Designing a nanobody against a DUF4440 domain-containing protein

The target is a DUF4440 domain-containing protein from Actinomycetota: MDATAGIHEGNEKFKRAVREADSATPPSLYTRDGKILPPNADAVSGSDSIADFWESFFELGITEARPVTQEVIPMGEYALEVGEFSVFSKDDLVDRGKIMVLWKKEDGVWKMHRDTWNSSVPLPEP

The starting nanobody, numbered sequentially rather than by an antibody scheme: QVQLQESGGGLVQPGGSLRLSCAASGRTSSLFAYGWFRQAPGKGREFVASIRGDGGRTDYTDSVKGRFTISRDNAKNTMYLQMNNLKPEDTATYYCARGFAFFSLPSTERFKHWGQGTQVTVSS

Every structure and binding outcome here is computed, and none comes from a measurement.

Candidate 1 changes the binder's L to K at position 31, in CDR1, which makes predicted binding weaker. Neither version settles into a reliable pose on the target, so there are no contacts to explain the result. The mutation trades a hydrophobic side chain for a flexible, charged one, which may suit this position less well. The starting design remains the incumbent, meaning the best design so far.

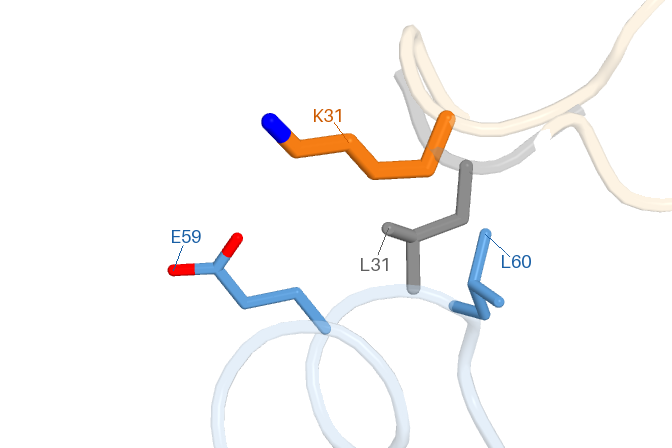
L to K at position 31 near target E59 and L60, with the old binder overlaid on the new pose, the old side chain in gray, the new one in orange and target residues in blue. The close-ups each come from a single predicted structure, whose polar contacts are dashed; only those that persist from model to model count as bonds in the text.

Candidate 2 combines R to Y at position 27 with L to N at position 31, both in CDR1. This variant is predicted to bind the target worse. The pose is still too uncertain to interpret. A polar replacement for binder L31 again accompanies a decline, but losing the charge at position 27 could matter too. Neither mutation is kept.

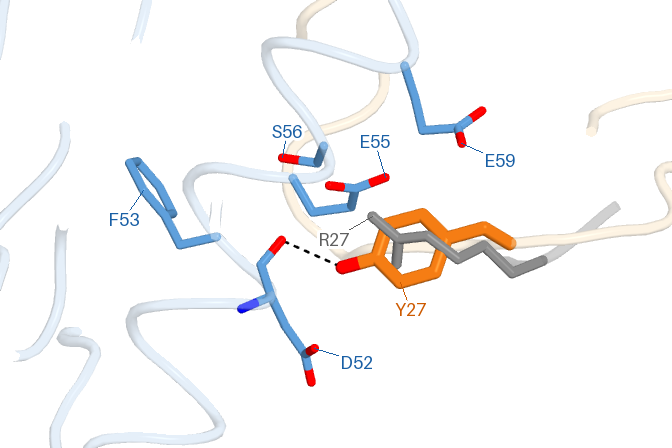
R to Y at position 27, with target D52, F53, E55, S56 and E59.

Candidate 3 has S to Y at position 104 and K to L at position 112, both in CDR3, and is expected to bind more strongly. A credible pose now appears. Binder Y104 rests against target L123, while binder L112 meets a hydrophobic cluster of target L60, I62 and V94. An aromatic ring and a leucine plausibly cover these greasy surfaces better than a small serine and a charged lysine, though their contributions cannot be separated. The pair becomes the new incumbent.

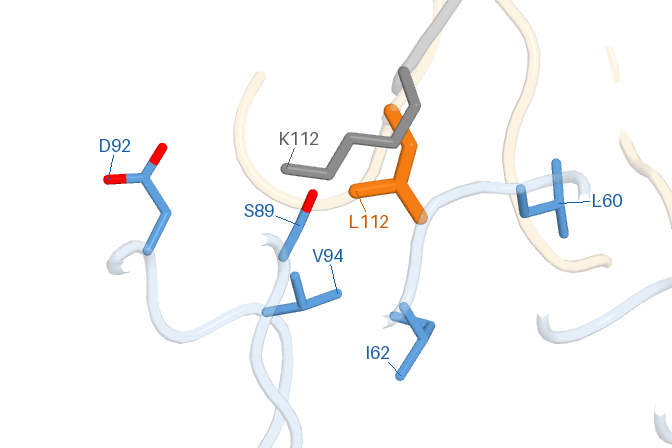
K to L at position 112, with target L60, I62, S89, D92 and V94.

Candidate 4 introduces L to F at position 31, which raises the binder's predicted affinity. The leucine contacts target F53, whereas the phenylalanine also reaches target V44 and S56. The broader ring probably fills this partly aromatic surface more completely, consistent with the poorer showing of lysine and asparagine here. Elsewhere, binder F32 gains contact with target E59, binder R52 hydrogen bonds to the target N40 backbone, and binder F100 takes over from L112 against target I62. F31 is carried forward.

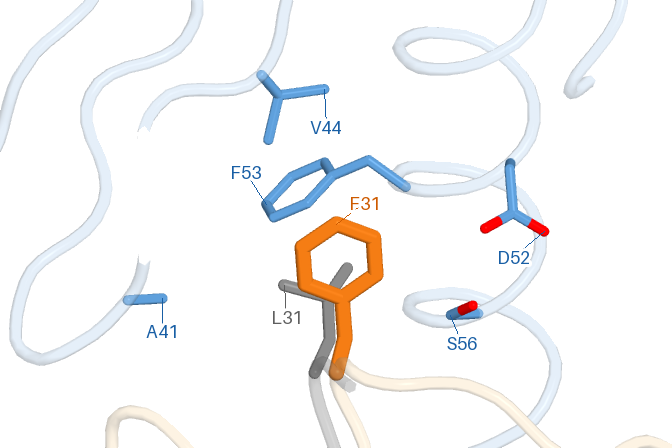
L to F at position 31, with target A41, V44, D52, F53 and S56.

In candidate 5, the binder takes on R to V at position 52 in CDR2 and R to K at position 98 in CDR3, and its modelled engagement with the target is impaired. Binder R52 lies against target N40 and hydrogen bonds to its backbone, while the short valine makes no lasting contact. Binder K98 keeps what the arginine has, a salt bridge to target E59 and contact with target L60. That makes position 52 the likelier cause, although it is not tested alone here. Binder R110 also loses its hydrogen bond to target S119, while the binder R27 backbone gains one to target E59. The incumbent stays.

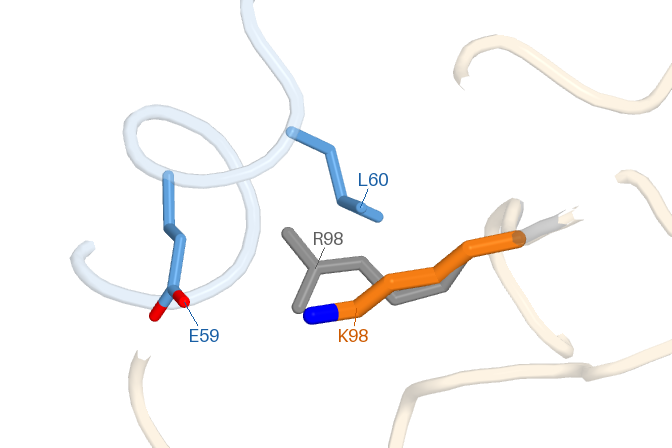
R to K at position 98, with target E59 and L60.

Candidate 6 pairs A to I at position 101 with P to R at position 106, both in CDR3. Against the incumbent, it is predicted to be a far better binder. Binder A101 only grazes target N40, while the bulkier isoleucine settles against target A41, a suitable nonpolar partner. Neither proline nor arginine at position 106 holds a stable contact. Nearby, binder F100 picks up target S56 and binder F102 picks up target F57.

The polar contacts shift as well. Binder R27 and S29 lose hydrogen bonds to target S56, and target E59 loses its salt bridge with binder R98 while gaining a hydrogen bond to the binder R27 backbone. Removing the proline may let CDR3 seat its hydrophobic residues better, but the contacts do not settle why the gain is so large or which mutation drives it. Both join the incumbent.

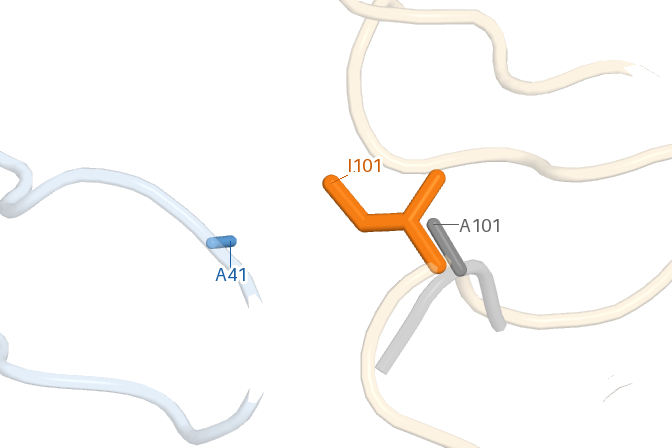
A to I at position 101, with target A41.

Candidate 7, R to I at position 52, makes computed binding weaker. The arginine's hydrogen bond to the target N40 backbone disappears, and isoleucine finds no consistent contact in its place. In CDR1, binder S29 regains its bond to target S56 and binder R27 leaves target E55. This single mutation supports the reading of candidate 5: position 52 seems to need a long hydrogen bond donor, which neither valine nor isoleucine supplies. R52 stays.

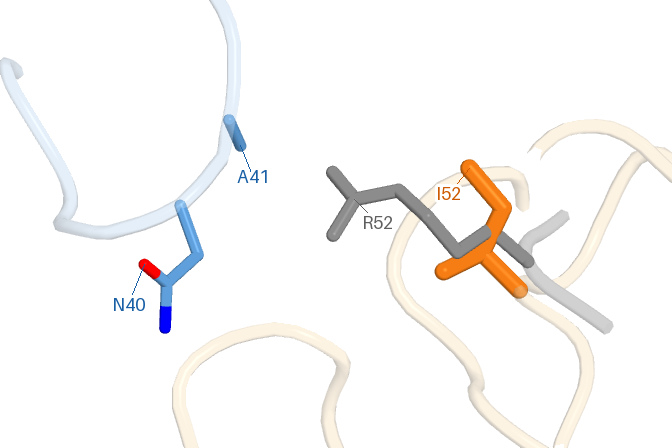
R to I at position 52, with target N40 and A41.

Candidate 8 carries R to N at position 27 and F to V at position 100, and the variant is predicted to bind the target worse. Binder R27 forms a salt bridge with target D52 and lies along target E55 and E59, an acidic helix face. Asparagine, shorter and neutral, touches and hydrogen bonds to E59 alone. Binder F100 spans target S56, F57, L60 and I62, of which valine reaches only L60, and binder F32 and R98 lose contact with that leucine. Lost charge pairing and lost hydrophobic coverage could both contribute, despite new hydrogen bonds from binder S29 and R98. The incumbent is unchanged.

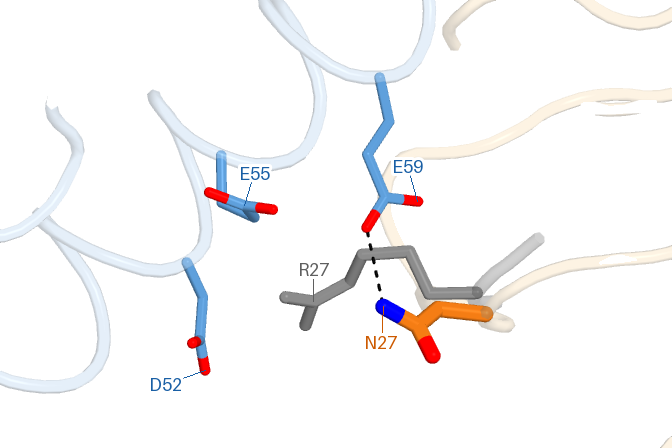
R to N at position 27, with target D52, E55 and E59.

Candidate 9, with R to N at position 110 and H to Y at position 113 in CDR3, is expected to bind far less strongly. Binder R110 makes a salt bridge with target D95, hydrogen bonds to the target V94 backbone and leans on target V121. Asparagine merely brushes V94. At position 113, tyrosine keeps contact with target L60 and adds target G61, while the hydrogen bond moves from the backbone of L60 to that of target E59. Losing the arginine's network looks like the main cost, though the tyrosine may share the blame, and binder R98 and F100 also slip off target L60 and I62, respectively. Both mutations are dropped.

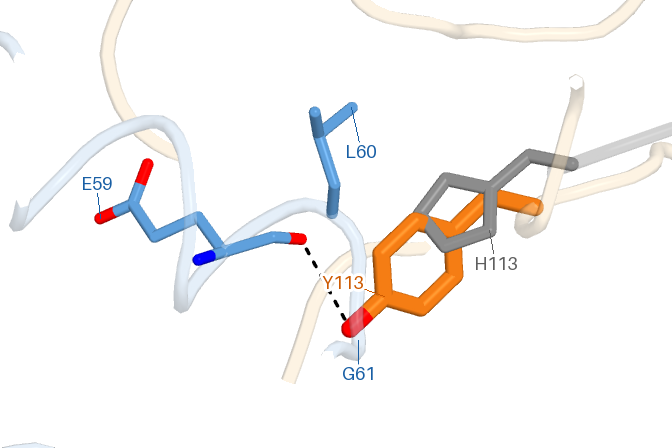
H to Y at position 113, with target E59, L60 and G61.

If the binder takes on R to K at position 27 and G to E at position 99, as in candidate 10, its engagement is predicted to be impaired. Lysine keeps the backbone hydrogen bond to target E59, but pairs with target E55 instead of D52 and lies less snugly along the helix. Position 99, in CDR3, hardly reaches target L60 with either residue. Binder F100 loses target I62 and binder F102 loses target F57, so replacing the glycine may distort the loop. Added negative charge near an acidic helix could also hurt. The incumbent holds.

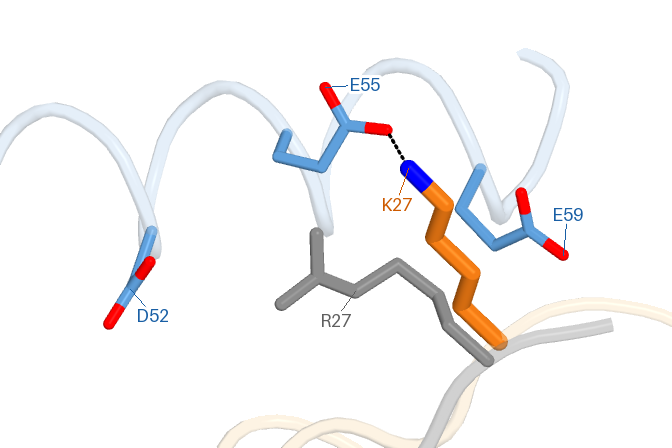
R to K at position 27, with target D52, E55 and E59.

Candidate 11 is F to P at position 32, in CDR1, which is predicted to leave a far poorer binder than the incumbent. The phenylalanine covers target S56, E59 and L60, whereas proline has no persistent contact. Binder S29 and S30 make new backbone hydrogen bonds to the helix, but binder R27 loses its salt bridge to target D52 and its backbone bond to target E59. Proline probably costs both the ring's buried surface and the loop's shape, since it restricts the backbone. F32 is retained.

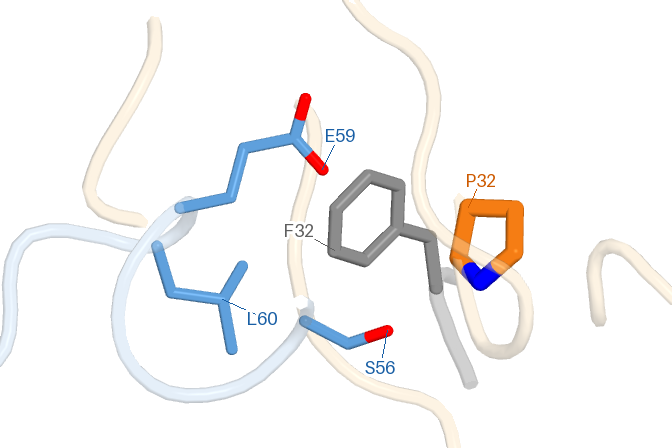
F to P at position 32, with target S56, E59 and L60.

In candidate 12, F to R at position 31 together with S to V at position 107 makes predicted binding weaker. Binder R31 gains a salt bridge to target D52 and still touches target F53, but gives up the ring's contacts with target V44 and S56. In CDR3, serine and valine at position 107 both sit against target P124. The likelier cause is position 31, where every polar or charged replacement has accompanied a decline, suggesting that hydrophobic coverage is worth more there than a salt bridge. Neither mutation is adopted.

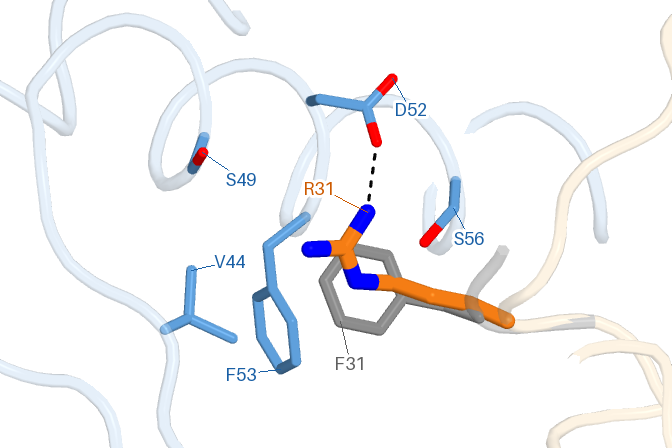
F to R at position 31, with target V44, S49, D52, F53 and S56.

Candidate 13 has S to R at position 30 in CDR1 and F to Y at position 103 in CDR3. This variant is predicted to bind the target better. Binder S30 scarcely reaches target D52, while arginine forms a salt bridge with it and hydrogen bonds to target S49. Unlike in candidate 12, this charge pair comes with binder F31 still in place. Binder F103 contacts target V94 and D95; tyrosine lets go of V94 but stays against D95 and adds a hydrogen bond to it. Each mutation offers a donor to an acidic side chain, so either could account for the gain. Both enter the incumbent.

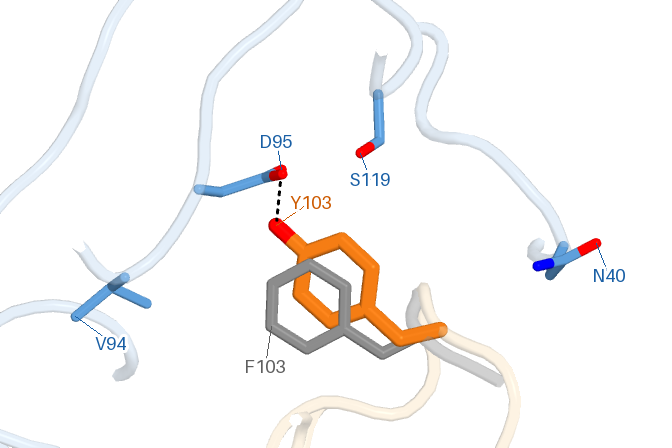
F to Y at position 103, with target N40, V94, D95 and S119.

Candidate 14 introduces F to L at position 100, which keeps predicted affinity about the same. Leucine holds on to target S56, F57 and L60 and loses only I62. Aromaticity therefore seems dispensable here, provided the side chain is hydrophobic and reaches far enough, as valine apparently does not. With no clear gain, the incumbent keeps F100.

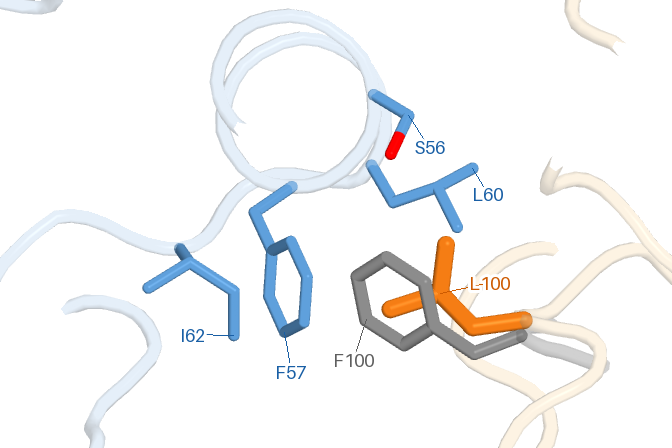
F to L at position 100, with target S56, F57, L60 and I62.

In candidate 15, the binder takes on R to N at position 27 and F to M at position 100, and its modelled engagement is roughly preserved. Methionine covers the same target residues as leucine. Binder N27 keeps only the backbone hydrogen bond to target E59. Elsewhere, binder F102 gains target W117 and binder R110 loses its bond to the target V94 backbone.

The same asparagine appears in candidate 8, so valine may be the problem there. However, the backgrounds differ: binder R30 now also pairs with target D52 and may make R27 easier to spare. The incumbent stays.

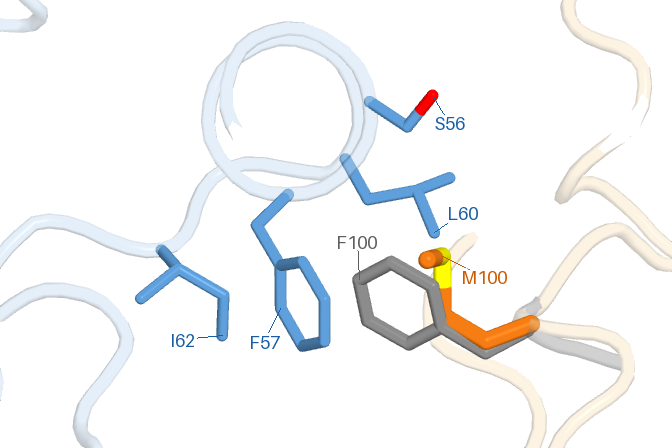
F to M at position 100, with target S56, F57, L60 and I62.

Candidate 16, F to W at position 32, is predicted to leave the binder about as good as the incumbent. Tryptophan covers target S56, E59 and L60 as phenylalanine does, and adds a hydrogen bond to the S56 backbone. Meanwhile, binder R27 gains a salt bridge with target E59 but loses its backbone bond to that residue and its contact with target E55. These changes may cancel out. Either ring appears to supply the surface that proline lacks, and F32 is kept.

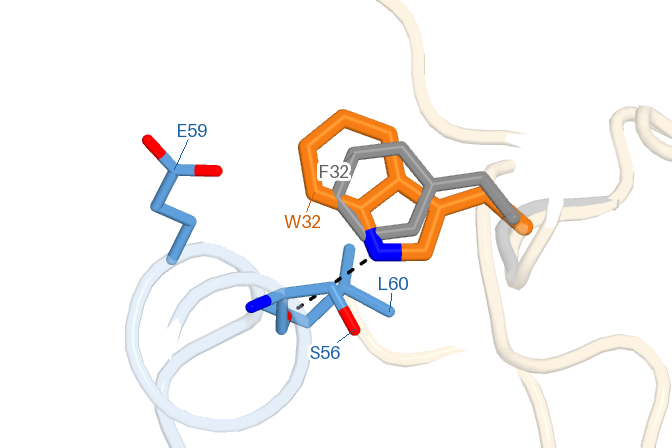
F to W at position 32, with target S56, E59 and L60.

The best design overall is candidate 13, which differs from the start by R30, F31, I101, Y103, Y104, R106 and L112. It has a confidently modelled interface and is predicted to bind far better than the starting nanobody.

Its sequence is: QVQLQESGGGLVQPGGSLRLSCAASGRTSRFFAYGWFRQAPGKGREFVASIRGDGGRTDYTDSVKGRFTISRDNAKNTMYLQMNNLKPEDTATYYCARGFIFYYLRSTERFLHWGQGTQVTVSS

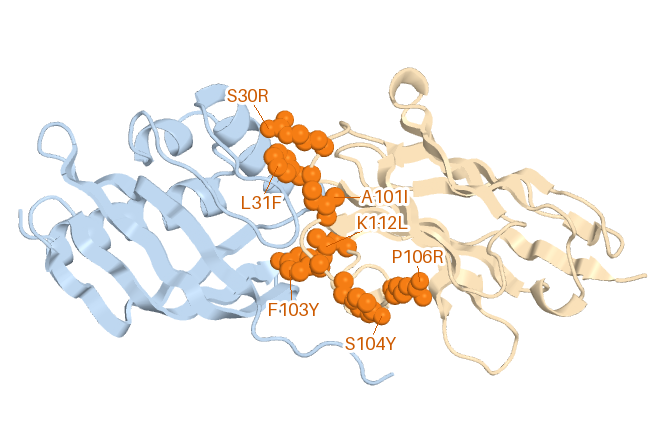
The whole final complex, with the target in pale blue, the binder in pale orange and the side chains that differ from the start as orange spheres.

Against this target, the predictions favor a hydrophobic center laid over the helix carrying target F53, S56, F57 and L60. On the binder, that means phenylalanine at position 31, phenylalanine or tryptophan at 32, and phenylalanine, leucine or methionine at 100. Binder I101 and F102 extend the coverage to the target loop from P38 to A41, binder Y104 to target L123 and P124, and binder L112 to target L60 and V94.

Around that center, they favor long hydrogen bond donors and positive charge. Binder R30 meets target D52, binder Y103 and R110 meet target D95, and binder R52 and H113 bond to the target backbone at N40 and L60, respectively. Binder R27 suits the acidic helix face but looks replaceable in the final design. Several of these preferences rest on paired mutations, as does binder R106, which has no stable contact of its own.

The predictions disfavor polar or charged residues at binder position 31, proline at 32 and branched hydrophobic residues at 52. Less certainly, they also argue against glutamate at 99, valine at 100 and a short, neutral replacement for the arginine at 110.